Client: A phenylalanine stands out on one strand of my target, the molybdopterin synthase sulfur carrier subunit from Bacteroidota. How does my nanobody meet it?

Target: MAIEIVAFGKISEVTGTGLQAEGPDTTEALQQWLHNRYPALQQMRYCIAVNQQIVNSHIPLPDGAQVALLPPFSGG

Starting nanobody: QVQLVESGGGLVQPGRSLRLSCAASGYTISKKILAWYRQAPGKQRELVASIFSNGWTVYADSVKGRFTISRDNGKNTVYLQMNSLKPEDTAVYYCNVNLNTYWGQGTQVTVSS

Predicted complex (target, then binder):
């Protein structure tokens, strides 16, 4: 299943509203997928939250993972 | 035919509250990601709040603690409770269902003395 992604703040100006990604199976792979598709993100700081948790390390992404891209220091 | 009907917008004084509703017809919102976006004049549309199918809610920093997104699957409706409204919250608010699949027409919220 595709990973559902929403983006906040200036991140959405690069990615647009709402994204789906197929293929990434870790947060590292997702970050690479995003940077390949939206190169401007390489110049930006942002946090990744997966299934209710902000992620500070590389973790597995299950099928159908629910992801939010947040401005830095947006933790909860 | 899918329709999203937003309501609850209006002109209010700072510090007051509004509750926005978005009623869906022709499409079942259960198990779907839902969101509210807003667009102020001269600005790009920004994500305000989202609620995922598992109940996880996420918010823009500018509204955390003041706004609450919720859903009522029985009424096929998504809500945005907006408390402690500020002039910077002035915008057209749009509901969004299933990422970019369906959008409402927008409801105006104006916060002014």
């Amino acid at each position: 299943m595709a990973i559902e992604i929403v983006a906040f703040g200036k991140i959405s100006e690069v990615t647009g509203t709402g994204l789906q990604a197929e293929g990434p199976d870790t947060t590292e792979a997702l970050q690479q997928w995003l940077h390949n598709r939206y190169p401007a993100l390489q110049q930006m700081r942002y946090c990744i939250a997966v299934n209710q948790q902000i992620v500070n390390s590389h973790i597995p992404l299950p099928d159908g993972a629910q992801v939010a891209l947040l401005p830095p220091f947006s933790g909860g | 035919q899918v329709q999203l009907v937003e309501s609850g917008g209006g002109l209010v004084q700072p510090g007051r509250s509004l509750r926005l509703s978005c009623a869906a017809s022709g499409y079942t919102i259960s198990k779907k990601i839902l969101a509210w976006y807003r667009q102020a004049p001269g600005k790009q549309r920004e994500l305000v709040a989202s609620i995922f199918s598992n109940g996880w809610t996420v918010y823009a920093d500018s509204v955390k603690g003041r706004f609450t997104i919720s859903r009522d699957n029985g009424k096929n409706t998504v809500y945005l409770q907006m408390n402690s409204l500020k002039p910077e919250d002035t915008a057209v608010y749009y509901c969004n269902v299933n990422l970019n699949t369906y959008w409402g027409q927008g409801t105006q919220v104006t916060v002014s003395s």

Consultant: That is target Phe8, covered by binder Leu47, Val58 and Ala60, numbering each chain sequentially rather than by an antibody scheme. CDR2 also lies against target Val6 and Gln66 through Ala68, while CDR3 meets Glu4, Thr17, Gly18 and Gln20. All structures and outcomes here are computed, not measured.

Client: Is the Asn54Gln/Asn98Arg variant an improvement over the starting design?

Consultant: No, it's a predicted step backward. Binder Asn54 hydrogen bonds to target Gln66, and binder Asn98 grazes target Glu4. Both replacements are longer, but the variant has no reliable pose, and neither can be blamed alone. The start remains the parent, meaning the best design so far.

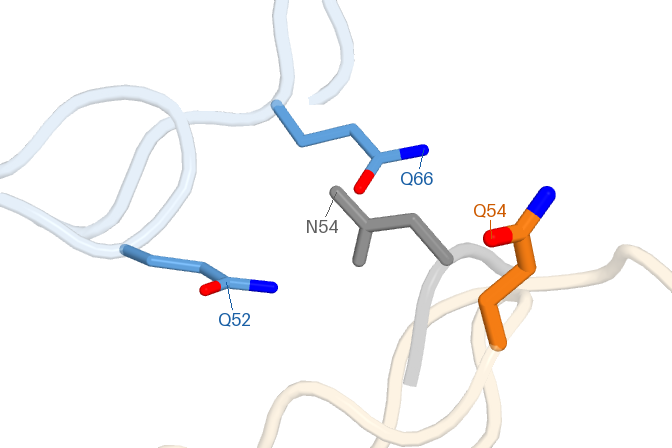
Asn54Gln is overlaid on the parent's pose near target Gln52 and Gln66, with the old side chain gray, the new orange and the target's residues blue. Only one of the repeated predictions is pictured each time, with dashes for its possible hydrogen bonds; the discussion ignores those that don't recur across predictions.

Client: Is the Leu99Val variant a weaker or stronger partner?

Consultant: Apparently neither, by prediction, so the parent stays. In CDR3, Leu99 rests against target Glu4, Gly18 and Gln20; the shorter valine trades Gln20 for Leu19. Contacts around target Gln66 are both gained and lost, perhaps cancelling out.

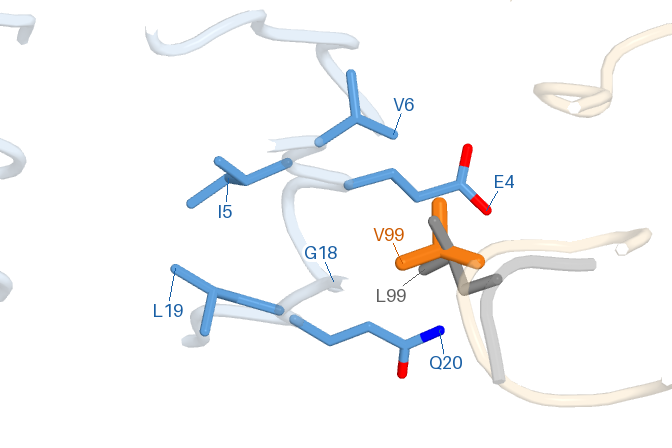
Leu99Val is shown with target Glu4, Gly18, Leu19 and Gln20.

Client: Would the nanobody bind better or worse after Asn98Ala?

Consultant: Worse, the prediction says. This CDR3 asparagine only brushes target Glu4, yet trimming it leaves the binder without a dependable placement. So faint a contact doesn't explain the loss.

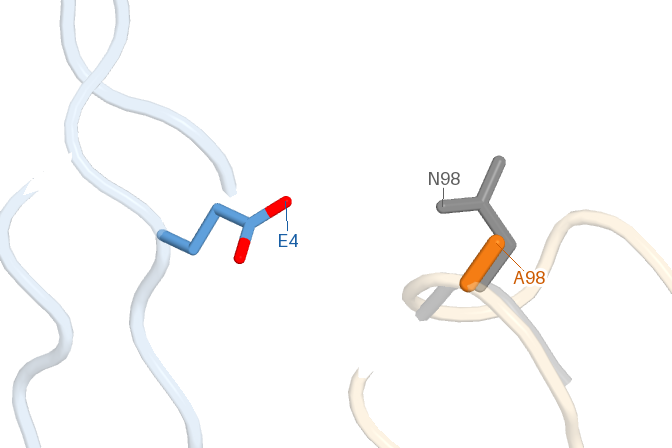
Asn98Ala is shown beside target Glu4.

Client: Relative to the parent, is Asn54Ser/Leu99Val a tighter or a looser binder?

Consultant: Tighter, as modelled, and it becomes the parent. Binder Ser54 gives up the hydrogen bond to target Gln66, but binder Val99 touches target Glu4, Gly18, Leu19 and Gln20, adding a backbone hydrogen bond to Gln20. Binder Ile33 and Phe52 gain packing while Trp56 loses some. Since valine alone is neutral, the smaller serine or the pairing probably lets the loops settle.

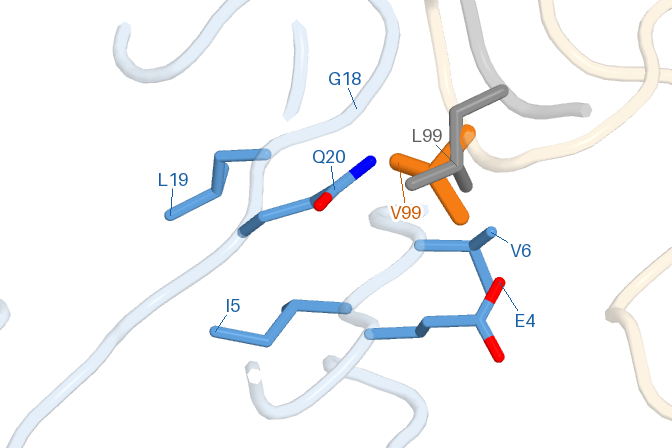
Leu99Val appears among target Glu4, Val6, Gly18, Leu19 and Gln20.

Client: Does Ile33Tyr render the binder less effective?

Consultant: Yes, far less effective in the prediction. Ile33, in CDR1, nestles against target Glu4, Val6 and Gln66. With tyrosine no convincing pose emerges, which suggests that the space suits a compact aliphatic group better than a long aromatic one.

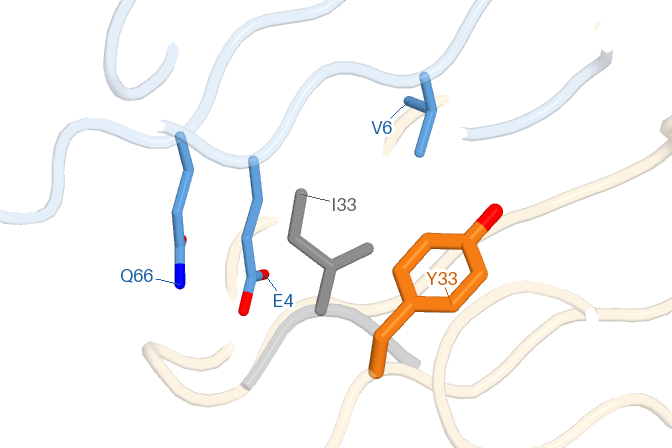
Ile33Tyr is shown with target Glu4, Val6 and Gln66.

Client: Is Val58Phe/Val99Thr an improvement over the parent?

Consultant: No, it's a large computed step backward. Binder Val58 leans on target Phe8, and binder Val99 on the stretch from target Gly18 to Gln20. Phenylalanine may crowd the first patch, and threonine may bring an unwelcome hydroxyl to the second, but the pose is uncertain and the trial cannot separate them.

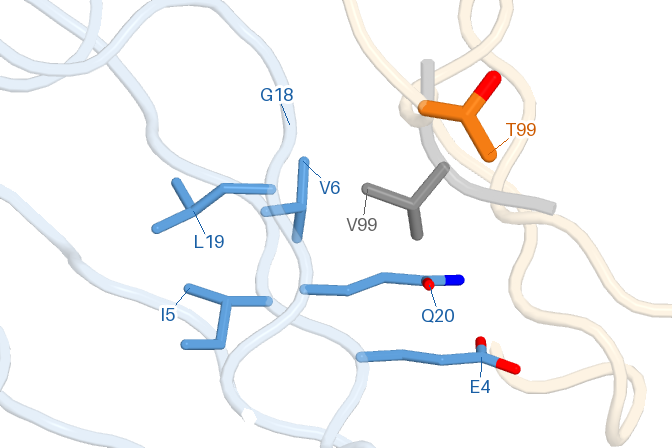
Val99Thr is shown with target Glu4, Gly18, Leu19 and Gln20.

Client: Is Lys31Arg/Asn98Asp a weaker or stronger partner?

Consultant: Weaker, it appears from the prediction. Binder Lys31 and Asn98 make backbone hydrogen bonds to target Gln66 and Gln20, respectively. The variant's contacts can't be trusted. Aspartate might be repelled by target Glu4, though the arginine could also be responsible.

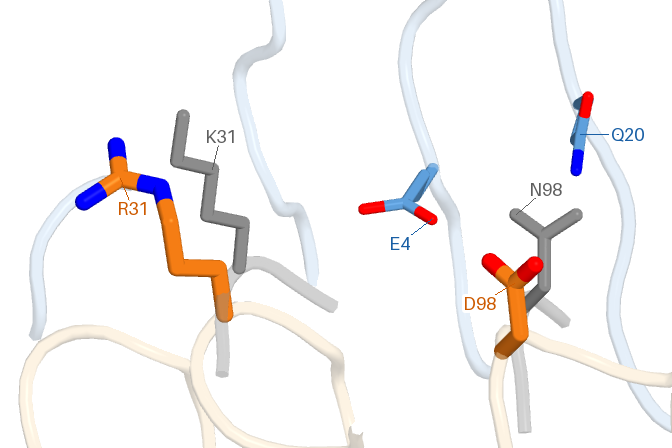
Asn98Asp and Lys31Arg are shown with target Glu4 and Gln20.

Client: Would binding be better or worse after Ser50Trp?

Consultant: Far worse, as computed. Ser50, in CDR2, just skims target Val6 and Phe8. Tryptophan yields no settled arrangement, plausibly because its large rings cannot fit between the two surfaces.

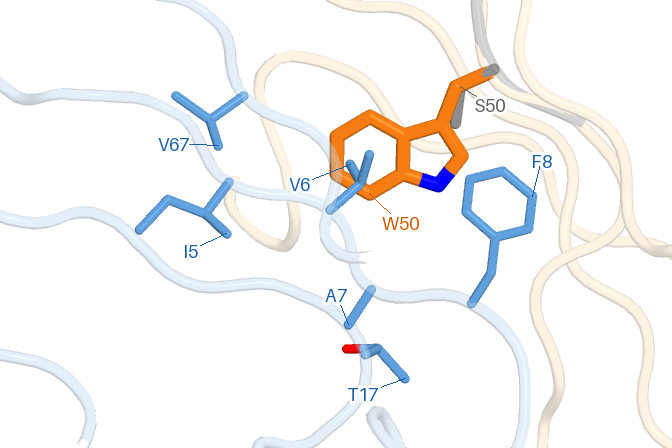
Ser50Trp is overlaid on the parent's pose near target Val6, Phe8, Thr17 and Val67.

Client: Is Ser50Asn tighter or looser than the parent?

Consultant: Looser, by prediction, though less so than with tryptophan. Serine's light touch on target Val6 and Phe8 again gives way to an uncertain pose. Both replacements are larger, so room beside this hydrophobic patch seems limited.

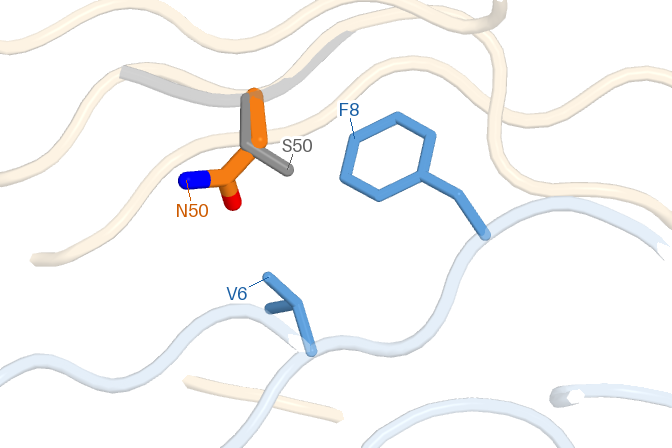
Ser50Asn is shown beside target Val6 and Phe8.

Client: Does Phe52Leu make the binder less effective?

Consultant: Yes, it's expected to be far less effective. This CDR2 ring lies across target Val6, Gln66, Val67 and Ala68. Leucine is hydrophobic too, yet the variant can't be placed reliably, so the broad, flat shape probably matters.

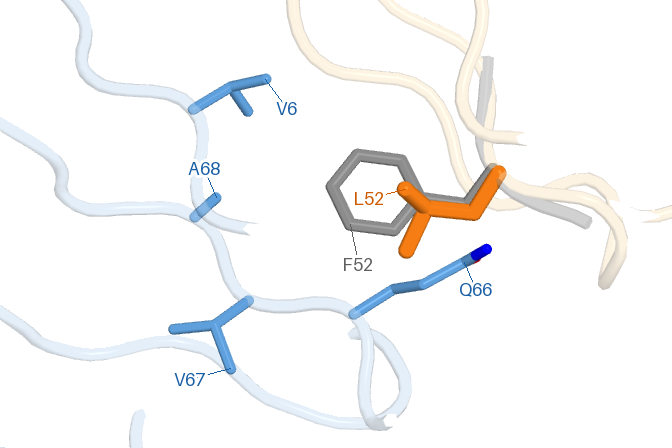
Phe52Leu is overlaid on the parent's pose against target Val6, Gln66, Val67 and Ala68.

Client: Is Ser53Arg an improvement?

Consultant: Yes, a predicted improvement, and it is carried forward. Binder Ser53 hydrogen bonds to target Gln66 through both backbone and side chain. Arginine keeps the backbone bond, lies along Gln66 and bonds to the backbone of target Gly64. Its length likely brings a hydrogen bond donor to a loop that serine cannot reach.

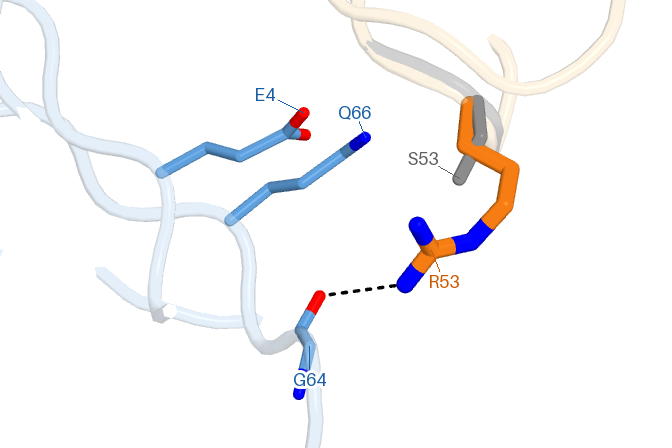
Ser53Arg is shown with target Glu4, Gly64 and Gln66.

Client: Is Tyr59Thr/Asn98Ala a weaker or stronger partner?

Consultant: Stronger, as modelled, so both substitutions join the parent. Binder position 59 only grazes target Phe8 before and after. Binder Asn98 now merely brushes target Glu4 and Gln20, whereas Ala98 and its neighbour Val99 gain backbone hydrogen bonds to Gln20. Contacts with target Thr17 also rearrange. Asn98Ala alone hurts the starting design, so its effect may depend on context, or Tyr59Thr may supply the gain.

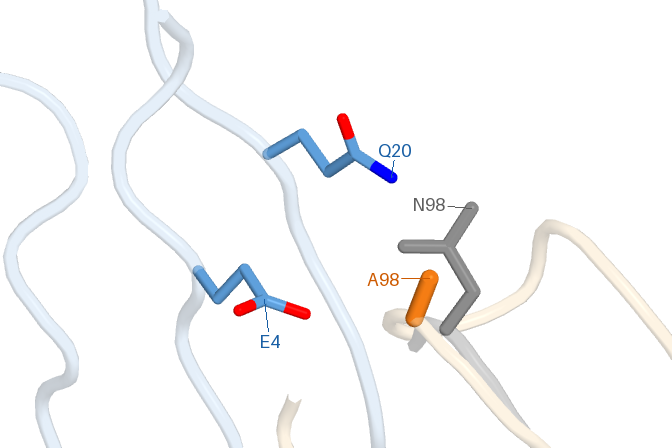
Asn98Ala is shown with target Glu4 and Gln20.

Client: Would the nanobody bind better or worse after Asn100Leu?

Consultant: Worse, according to the prediction. Asn100, in CDR3, rests on target Gly18 and hydrogen bonds to its backbone. Leucine's side chain cannot make that bond and finds no lasting contact, while binder Tyr37 loses its bond to target Thr17. This stretch of backbone seems to need a polar partner.

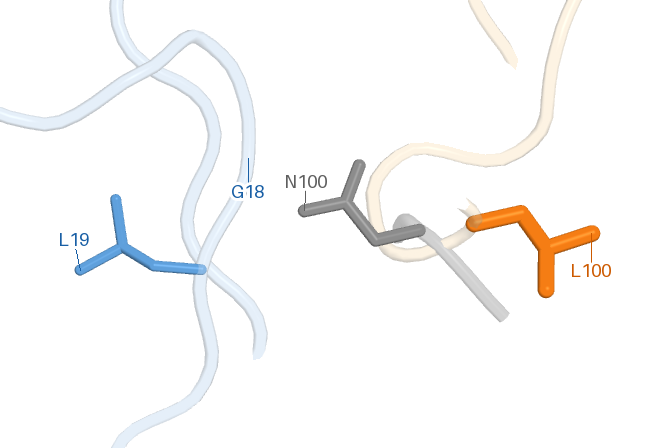
Asn100Leu is shown near target Gly18 and Leu19.

Client: Relative to the parent, is Leu34Ala tighter or looser?

Consultant: Tighter, as computed, and it is kept. Neither leucine nor alanine at this CDR1 position holds a contact with the target, so contacts don't explain the gain. An indirect shift of neighbouring binder Ile33 is possible, but only a guess.

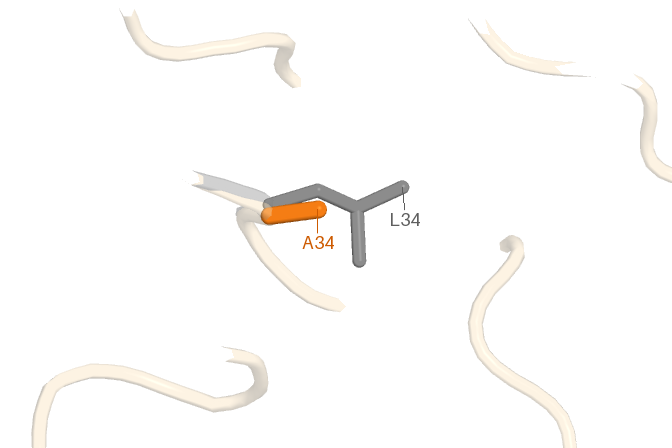
Leu34Ala is shown with no target residue close enough to draw.

Client: Does Phe52Ser/Ser54Asp render the binder less effective?

Consultant: Yes, far less, by prediction. Binder Ser52 only grazes target Gln66, losing the ring's packing on Val6, Val67 and Ala68. Binder Ser54 hydrogen bonds to target Gln52 in this parent, whereas aspartate just brushes target Asn51. Losing the ring could suffice, judging by Phe52Leu, but both substitutions may contribute.

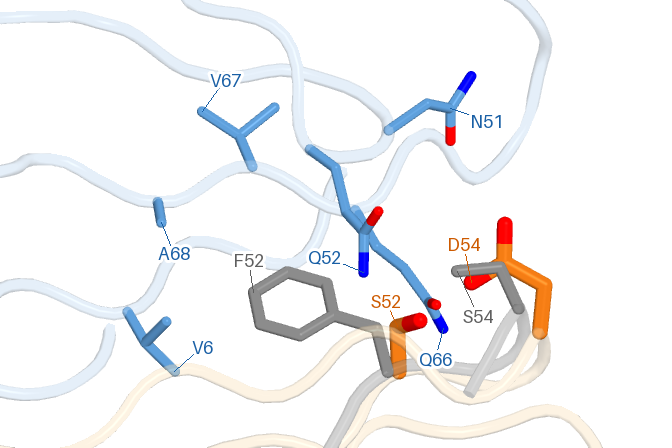
Phe52Ser and Ser54Asp are shown with target Val6, Asn51, Gln52 and Gln66.

Client: Is Phe52Gln/Thr59Val an improvement over the parent?

Consultant: No, it's a large predicted step backward. The binder's new glutamine touches target Gln66 and bonds to its backbone, but abandons target Val6, Val67 and Ala68. Binder position 59 still skims target Phe8, and binder Tyr37 loses its bond to target Thr17. A hydrogen bond probably can't replace the ring's packing, though the valine's share is unresolved.

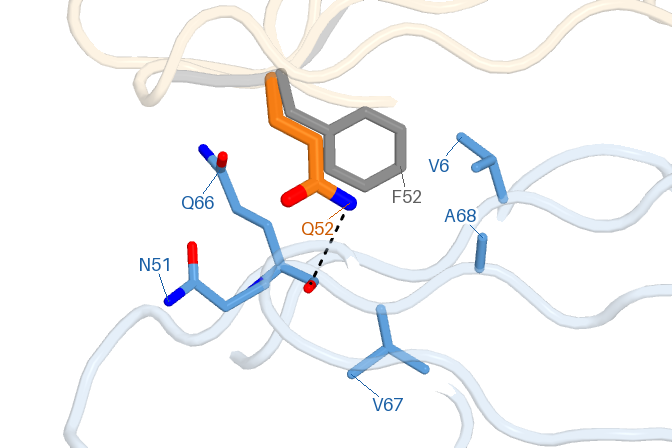
Phe52Gln is shown with target Val6, Gln66, Val67 and Ala68.

Client: Which design is best overall?

Consultant: The one carrying Leu34Ala/Ser53Arg/Asn54Ser/Tyr59Thr/Asn98Ala/Leu99Val. It is predicted to bind far better than the start, with a confidently modelled interface.

Final nanobody: QVQLVESGGGLVQPGRSLRLSCAASGYTISKKIAAWYRQAPGKQRELVASIFRSGWTVTADSVKGRFTISRDNGKNTVYLQMNSLKPEDTAVYYCNVAVNTYWGQGTQVTVSS

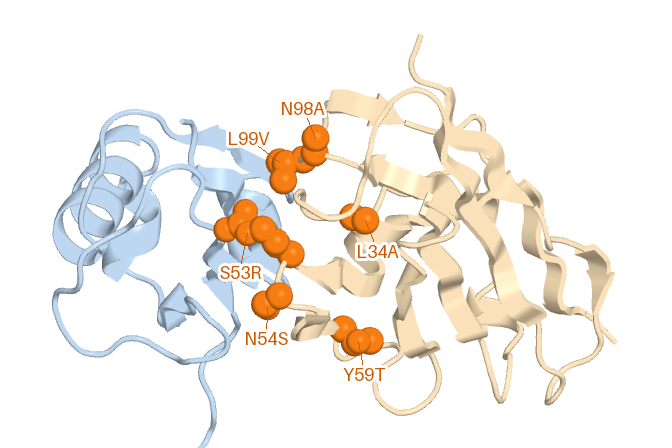
The final complex is shown with the target pale blue, the binder pale orange and side chains that differ from the start as orange spheres.

Client: What does this target want from a binder?

Consultant: The predictions favor close hydrophobic cover of its strands: an aromatic ring at binder 52 over target Val6 and Gln66 through Ala68, with compact Ile33 alongside. Binder Trp56 covers target Ala49 and Ala68, and binder Leu47, Val58 and Ala60 cover target Phe8, though none of these is varied alone.

Around that centre, they favor hydrogen bonds: long binder Arg53 reaching target Gly64, polar binder Asn100 meeting target Gly18, and the backbone of binder 98 and 99 engaging target Gln20. Small residues suit binder 34 and 50, while Ser54 with Val99, and Thr59 with Ala98, are supported only as pairs. They disfavor added bulk at binder 33 or 50, leucine at 100, and giving up the ring at 52.